Scientist: The target is a DUF4296 domain-containing protein: MSKFRLVVILLFSLAACRSNSSKNGILVADSMKVVMWDMMRADEVYLRMTAKDSTAAKRKENIRLYEQVFAIHGITKKQFDSSYRYYASHPSDFKRLLDSLDTYATRERSRLFEKKYGEPK

The starting design is a 72-residue minibinder: QNRFERLFERFFSRFEERYGLKDGDDVKLVFKLLFNLFEDGEKNGKSPEEVERIFRLALEMARRILALRSDR

Predicted structure:
């Protein structure tokens, strides 16, 4: 029964090491990137939950997973929203953030594919 | 008409269909986001493929932001 929650917690283990040291409450790019990546992974978990249990959407399980990501990083929903608005209004900073996220996501997906269908690294 | 308007219509139509966006603030958020990323891509000589990849990442995150807002 609690295996999904354990799996979600384990998926966030790398994020637990991040220090939140932003000025004026805005997350620095490295912290913001990891939070955004963890939210992307939370969505993947959520989609699997809804495929197995259609009531997961009614219970807003995606929102609960995002709140767990925020708690692990020691931030609030409001702080994340404010940080996103900051980057959205500063395109050079946002572009760098999204590039870093894209590179990381591509590497992680390749690693996961090799794990599932390929040889050990 | 121009490169940005064509990209915006393509990606925004798909995004709008998914979420049924009619709220002017949400439309402004998405437009501002994509325009800023397009300008930065043009300034730094990014390929069309790189710009489209960045658009997808930005839109995926906008979707999550909108979901968090609706939890109110």
């Amino acid at each position: 029964m609690s295996k999904f929650r354990l799996v979600v917690i384990l998926l966030f283990s790398l994020a637990a090491c991040r220090s939140n040291s932003s000025k004026n409450g805005i997350l620095v790019a490295d912290s913001m990137k990891v939070v955004m990546w963890d939210m992307m992974r939370a969505d993947e978990v959520y989609l699997r939950m809804t495929a197995k249990d259609s009531t997961a959407a009614k219970r807003k399980e995606n929102i609960r997973l995002y709140e767990q990501v925020f708690a692990i990083h020691g931030i609030t929903k409001k702080q994340f929203d404010s940080s996103y608005r900051y980057y959205a209004s500063h395109p050079s900073d946002f572009k760098r953030l999204l590039d870093s996220l894209d590179t990381y996501a591509t590497r992680e997906r390749s690693r996961l594919f090799e794990k599932k269908y390929g040889e050990p690294k | 008409q121009n490169r940005f308007e064509r990209l915006f219509e393509r990606f925004f139509s798909r995004f709008e269909e998914r979420y049924g966006l009619k709220d002017g603030d949400d439309v402004k958020l998405v437009f501002k986001l994509l325009f800023n990323l397009f300008e930065d891509g043009e300034k730094n000589g990014k390929s069309p493929e790189e710009v489209e990849r960045i658009f997808r990442l930005a839109l995926e995150m906008a979707r999550r932001i909108l979901a968090l807002r609706s939890d109110r």

Where do they meet?

Colleague: Binder helices 2 and 3 lie against a mostly helical surface. Binder L37 and I54 cover the target's F94, K95 and L98, M61 and I65 meet target Y84, and L68 sits among target I63, Y66, F70 and K77. Binder R64 pairs with target D43. All structures and changes in binding here are predictions, not measurements.

Scientist: The first candidate has F4Y and D40H. Binder F4 has no lasting contact, while D40 hydrogen-bonds to target S92 and touches K95. Is this predicted to strengthen binding?

Colleague: Yes, it is expected to, and it becomes the current lead. Neither new residue holds a contact. Binder L57 gains target L101 while L33 loses target F94, which hardly explains the improvement.

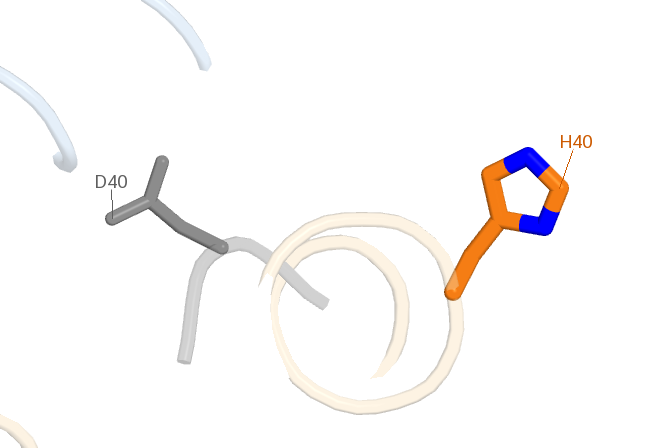
D40H, with the old binder overlaid on the new pose, old side chain gray and new orange; target residues, blue in close-ups, are too distant to appear. Only one of the repeated predictions is pictured each time, with dashes for its possible hydrogen bonds; some don't hold up in repeat predictions, and the text doesn't count them.

Scientist: Imagine the current lead with V27F, E42H and D71Q. Binder V27 grazes target Y84, D71 grazes target K60 and K77, and E42 has no steady partner. How would affinity compare?

Colleague: Much lower, by prediction. No reliable complex emerges, and those faint original contacts don't explain why.

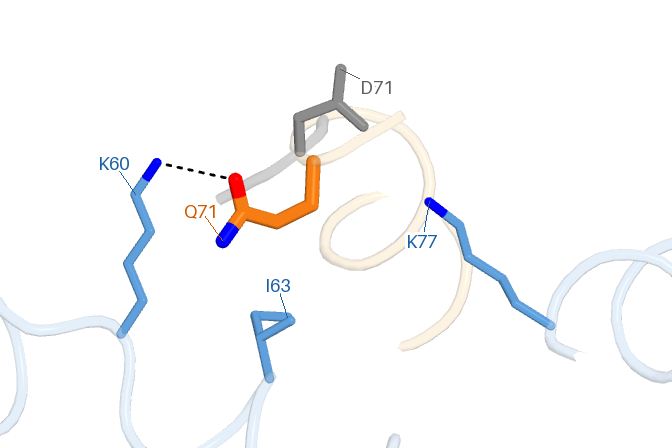
D71Q beside target K60, I63 and K77.

Scientist: Do K46Q, A58F and L68M compromise binding? Binder K46 forms a salt bridge with target D99, A58 brushes target L98, and L68 fills the patch around target F70.

Colleague: Yes, severely, in the prediction, and the binder's placement becomes uncertain. Phenylalanine may crowd the interface, though any of the three could be responsible.

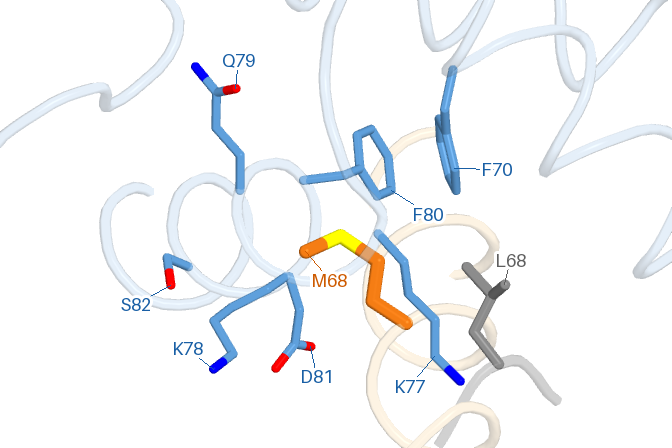
L68M overlaid on the earlier pose, near target F70, K77 and F80.

Scientist: Take V27I, L34V, M61V and R72D. Binder V27 grazes target Y84, L34 meets target K95 and L98, M61 meets target M36, F80 and Y84, and R72 is free. Improvement or liability?

Colleague: A large predicted liability, with no dependable pose. Shortening two packing side chains together may leave gaps.

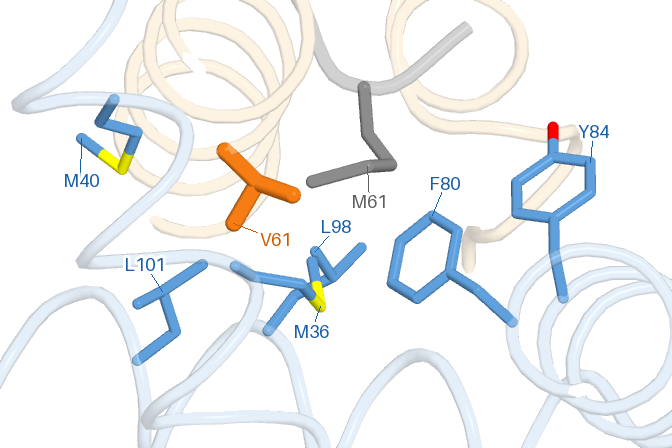
M61V overlaid on the earlier pose, near target M36, F80 and Y84.

Scientist: On helix 3, A62 brushes target Y84, and I65 rests on target F80 and Y84. A labmate predicts that A62L with I65V binds more poorly. Is that true?

Colleague: Yes, the prediction agrees. Both new residues touch target Y84, but V65 misses target F80. Binder K46 and R53 also lose target D99 and D102, perhaps outweighing new contacts from binder L33 and H40.

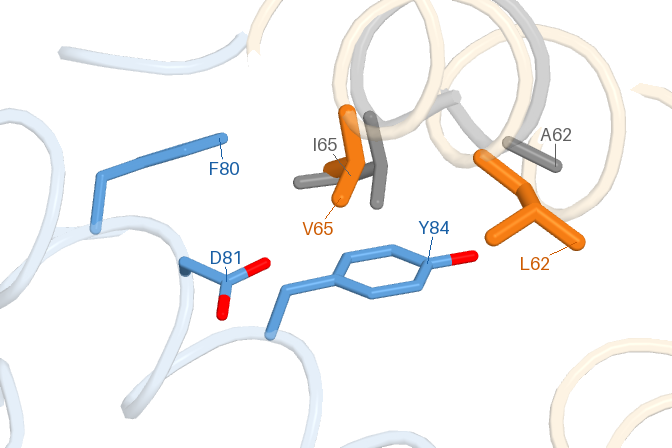
I65V and A62L with target F80, D81 and Y84.

Scientist: Do D26E and L33V strengthen the hold? On helix 2, D26 skims target Y84, R85 and A88, and L33 leans on target P91.

Colleague: No, modelled binding gets weaker. Neither replacement keeps a steady contact, and binder L57 and L68 lose packing against target L101 and K77, suggesting a looser fit overall.

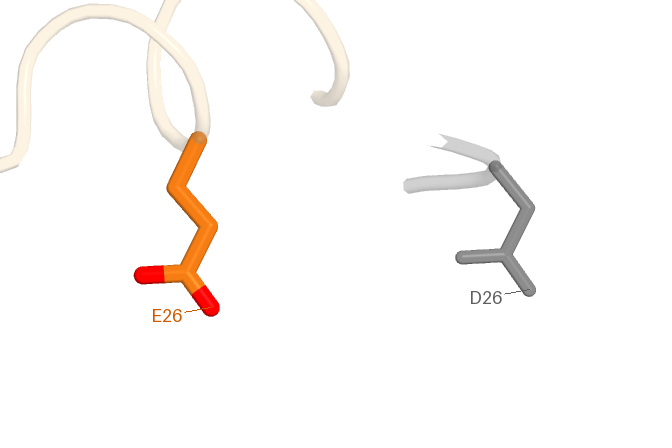
D26E, with the old binder overlaid on the new pose and no target residue in range.

Scientist: Are F38V, I65V, R69H and R72D expected to strengthen binding? Binder F38 touches target K95, I65 touches target F80 and Y84, R69 pairs with target D81, and R72 is free.

Colleague: No, they are predicted to weaken it greatly. No trustworthy pose results. Losing hydrophobic bulk and a salt bridge together is a plausible cause.

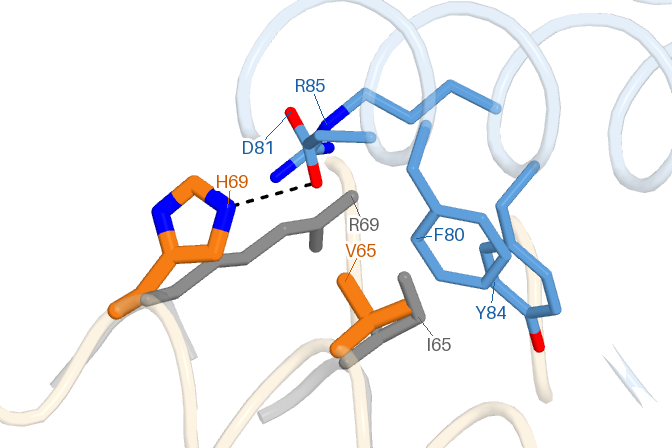
I65V and R69H with target F80, D81, Y84 and R85.

Scientist: Picture L33V, K46D and A62L together. Binder L33 touches target P91, K46 pairs with target D99, and A62 brushes target Y84. How would affinity compare?

Colleague: Predicted affinity is much higher, making this the current lead. Binder V33 and L62 both press on target Y84, while D46 only grazes target K95. Binder L29 gains target R85, and K32 gains target A88 and a hydrogen bond to S89. L33V and A62L each appeared in a losing candidate, so the smaller and larger side chains may complement each other around the tyrosine, though K46D could also contribute.

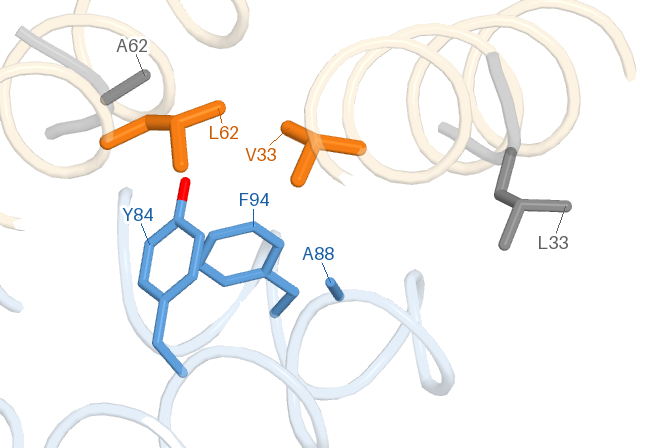
L33V and A62L near target Y84, A88 and F94, with the old binder overlaid on the new pose.

Scientist: Do K32M, L37V and L57N compromise that? Binder K32 holds target A88 and S89, L37 meets target F94, and L57 meets target L98 and D102.

Colleague: Yes, a heavy loss is expected, with no convincing pose. Methionine cannot donate lysine's hydrogen bond, and both leucines give way to less hydrophobic surface, so several things may suffer.

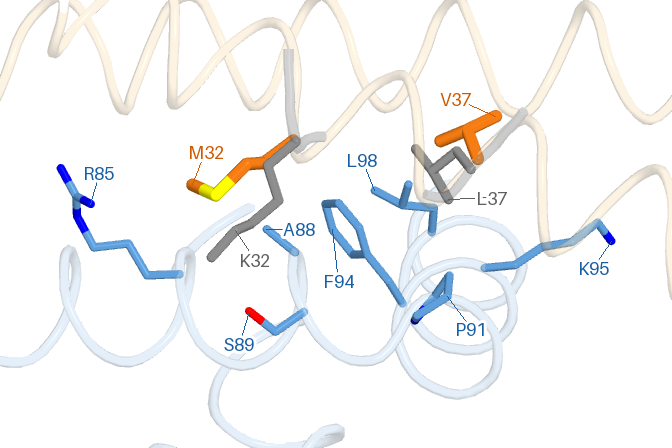
K32M and L37V overlaid on the earlier pose, near target A88, S89 and F94.

Scientist: Do L57R and D71L help or hurt? Binder L57 lies against target L98 and D102, and D71, in the tail, against target I63.

Colleague: Neither; they are predicted to be about neutral, so the current lead stays. Binder R57 keeps both contacts and forms a salt bridge with target D102, while L71 adds target K60. The cost of taking charges out of water may offset the bridge.

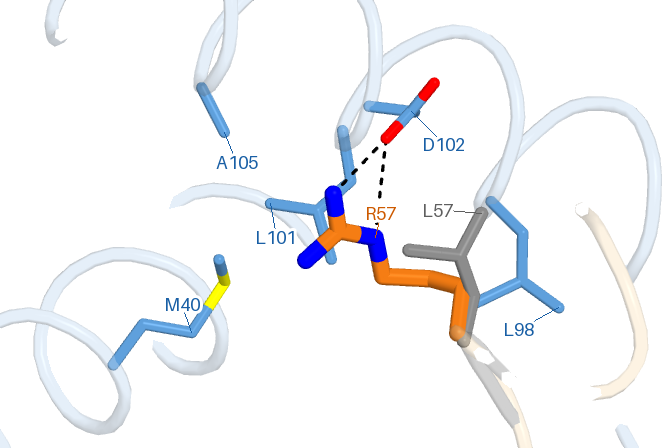
L57R with target L98, L101 and D102.

Scientist: Binder K32 hydrogen-bonds to target S89, and N36 to the backbone of target A88. My labmate expects poorer binding from K32L with N36I. Your opinion?

Colleague: Your labmate's view fits: computed binding is far poorer. Binder I36 retains packing on target P91, but L32 loses contact and both hydrogen bonds vanish. This edge seems to need polar partners.

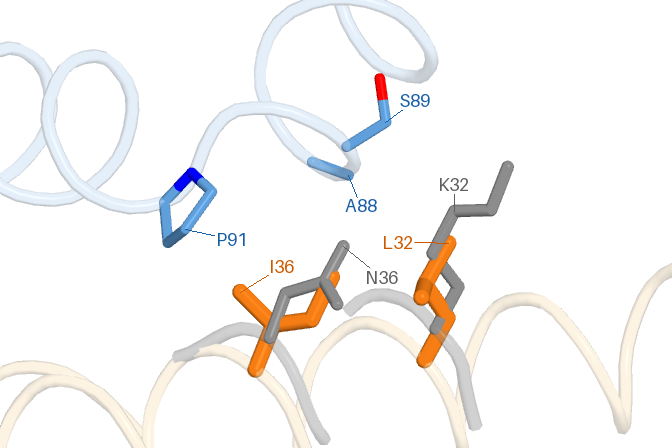
N36I and K32L with target A88, S89 and P91.

Scientist: Neither end residue of the binder has a stable contact. Do Q1M and R72E tighten its hold?

Colleague: Yes, predicted binding strengthens, and both are carried forward. Binder M1 stays free, while E72 forms a salt bridge with target K77, which loses its hydrogen bond to binder L68's backbone. The new charge pair is the likelier cause, though it isn't tested alone.

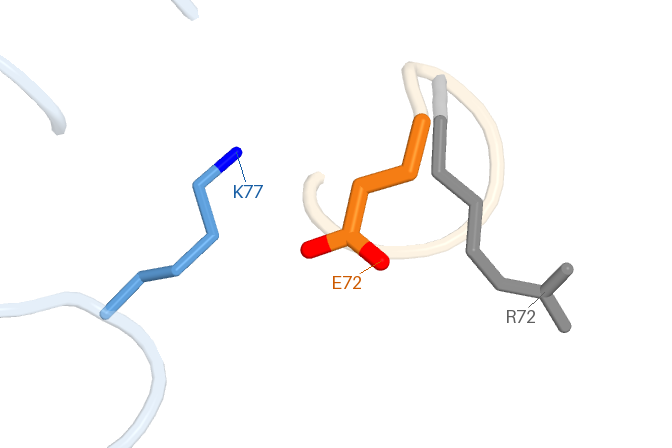
R72E with target K77.

Scientist: Next come G24P, E50D, M61Q and I65V. Binder G24 is free, E50 pairs with target K95, M61 meets target M36, M39, F80 and Y84, and I65 shares the last two. Are these edits predicted to strengthen binding?

Colleague: Yes, they are expected to, and this becomes the current lead. Binder D50 keeps the bridge, Q61 keeps target M36 and Y84, and V65 keeps both partners. Binder D25 loses a bridge to target R85, so contacts don't explain the gain. Binder P24 makes none, but might stiffen the start of helix 2.

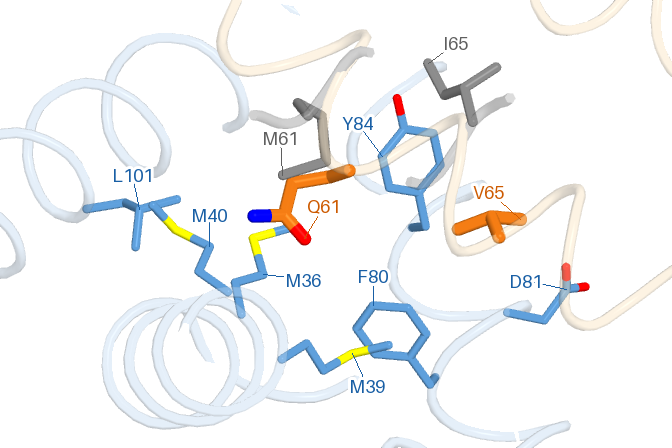
M61Q and I65V with target M36, M39, F80 and Y84.

Scientist: Suppose only H40L and D71E are added. Binder H40 now touches target P91, S92 and K95, and D71 touches target I63, near the like-charged E67. How does affinity compare?

Colleague: It is expected to be roughly unchanged, so neither is kept. Binder L40 loses target S92 and E71 gains target K60, possibly an even trade.

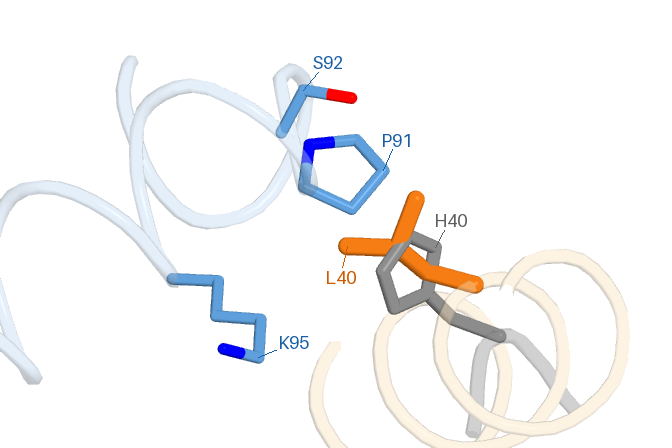
H40L with target P91, S92 and K95.

Scientist: Do D46E and A58S compromise binding? Binder D46 grazes target K95, while A58 sits against target F94 and hydrogen-bonds through its backbone to Y84.

Colleague: Yes, modelled binding falls, despite a salt bridge from E46 to target K95. Binder S58 keeps target F94 but loses the hydrogen bond, and L29 and Q61 lose target R85 and Y84. A hydroxyl may fit this snug, nonpolar spot poorly.

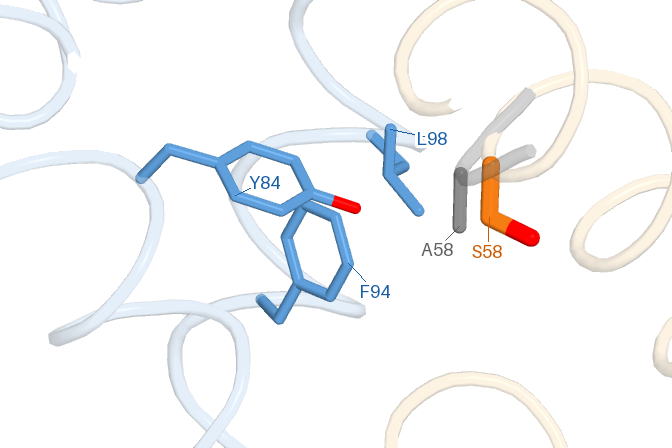
A58S with target Y84, F94 and L98.

Scientist: Binder K43 and F55 have no regular target partners. Are K43R and F55L an improvement or a liability?

Colleague: A predicted liability. Neither gains a contact, so the interface offers no explanation. Perhaps F55 supports the binder's own fold.

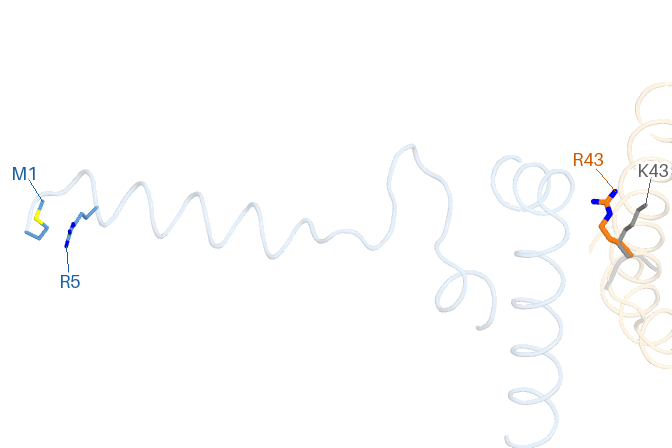
K43R with target M1 and R5.

Scientist: My labmate suspects a candidate with N36Y, H40N, L62I and R69W is predicted to bind more poorly. Binder N36 bonds to target A88, H40 meets target P91, S92 and K95, L62 meets target Y84, and R69 lies near target R85. Does that suspicion hold?

Colleague: Yes, predicted binding is far poorer. Binder W69 gains target D81, Y84 and R85, but the hydrogen bonds to target A88 and S89 disappear. Binder N40 only skims target K95, and target Y84 loses V33 and scarcely meets I62. Those losses probably outweigh the tryptophan's contacts.

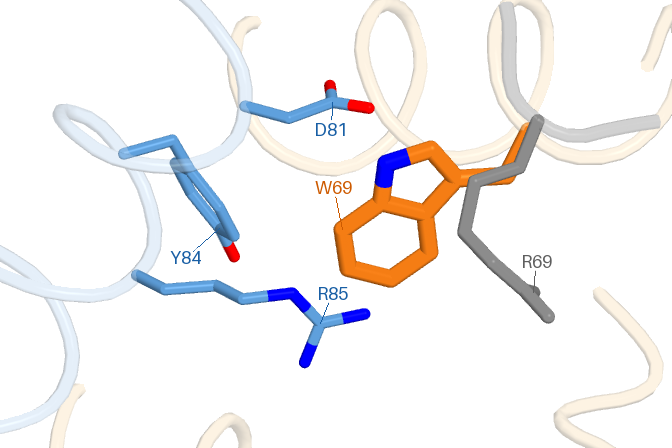
R69W with target D81, Y84 and R85.

Scientist: Do L37M and I54L strengthen the grip? Binder L37 rests on target P91 and F94, and I54 on target K95 and L98.

Colleague: No, computed binding gets much weaker. Binder M37 trades target P91 for L98, L54 keeps its partners, and D50 loses its bridge to target K95. Side-chain shape seems to matter here as well as hydrophobicity.

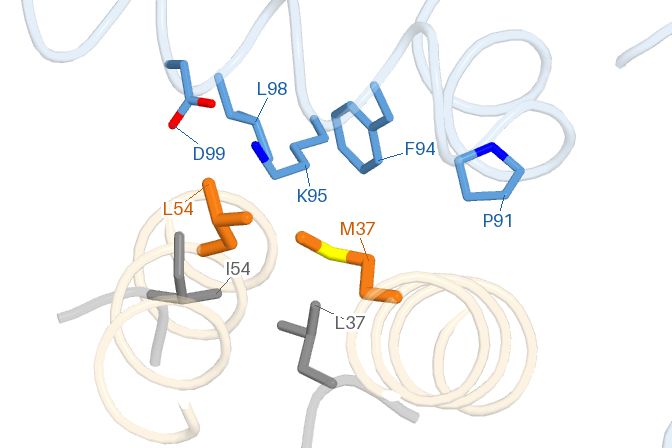
I54L and L37M with target P91, F94, K95 and L98.

Scientist: Which design comes out best?

Colleague: The one carrying Q1M, F4Y, G24P, L33V, D40H, K46D, E50D, M61Q, A62L, I65V and R72E. It has a confidently modelled interface and is predicted to bind far better than the start: MNRYERLFERFFSRFEERYGLKDPDDVKLVFKVLFNLFEHGEKNGDSPEDVERIFRLALEQLRRVLALRSDE

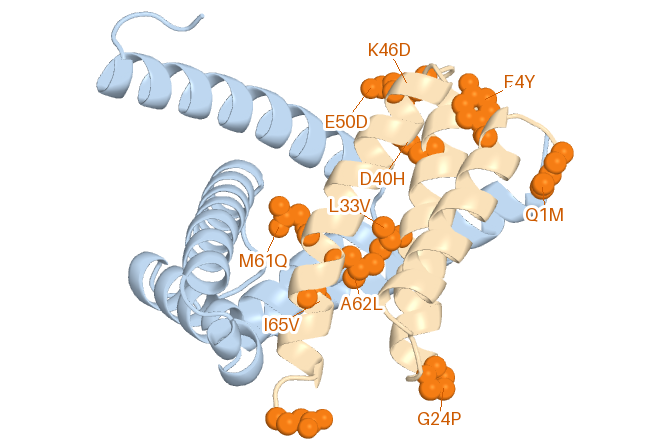
The final complex, target pale blue and binder pale orange, with side chains changed from the start as orange spheres.

Scientist: So what does this target want from a binder?

Colleague: The predictions favor fitted hydrophobic packing: binder V33, L62 and V65 around target Y84, then L37, I54, L57 and a small A58 over target F94 and L98, and L68 beside target F70. Position 61 accommodates a long side chain, methionine or glutamine. They also favor hydrogen-bond donors at binder 32 and 36, facing target S89 and A88, and acidic residues at 50 and probably 72, near target K95 and K77. Binder R64 still pairs with target D43, but is untested.

Avoid stripping those donors, shrinking several packing residues together, or assuming conservative swaps are harmless. An extra salt bridge need not raise predicted affinity. Since every candidate combines edits, these preferences are inferences, and an edit from a losing combination can still belong in a winning one.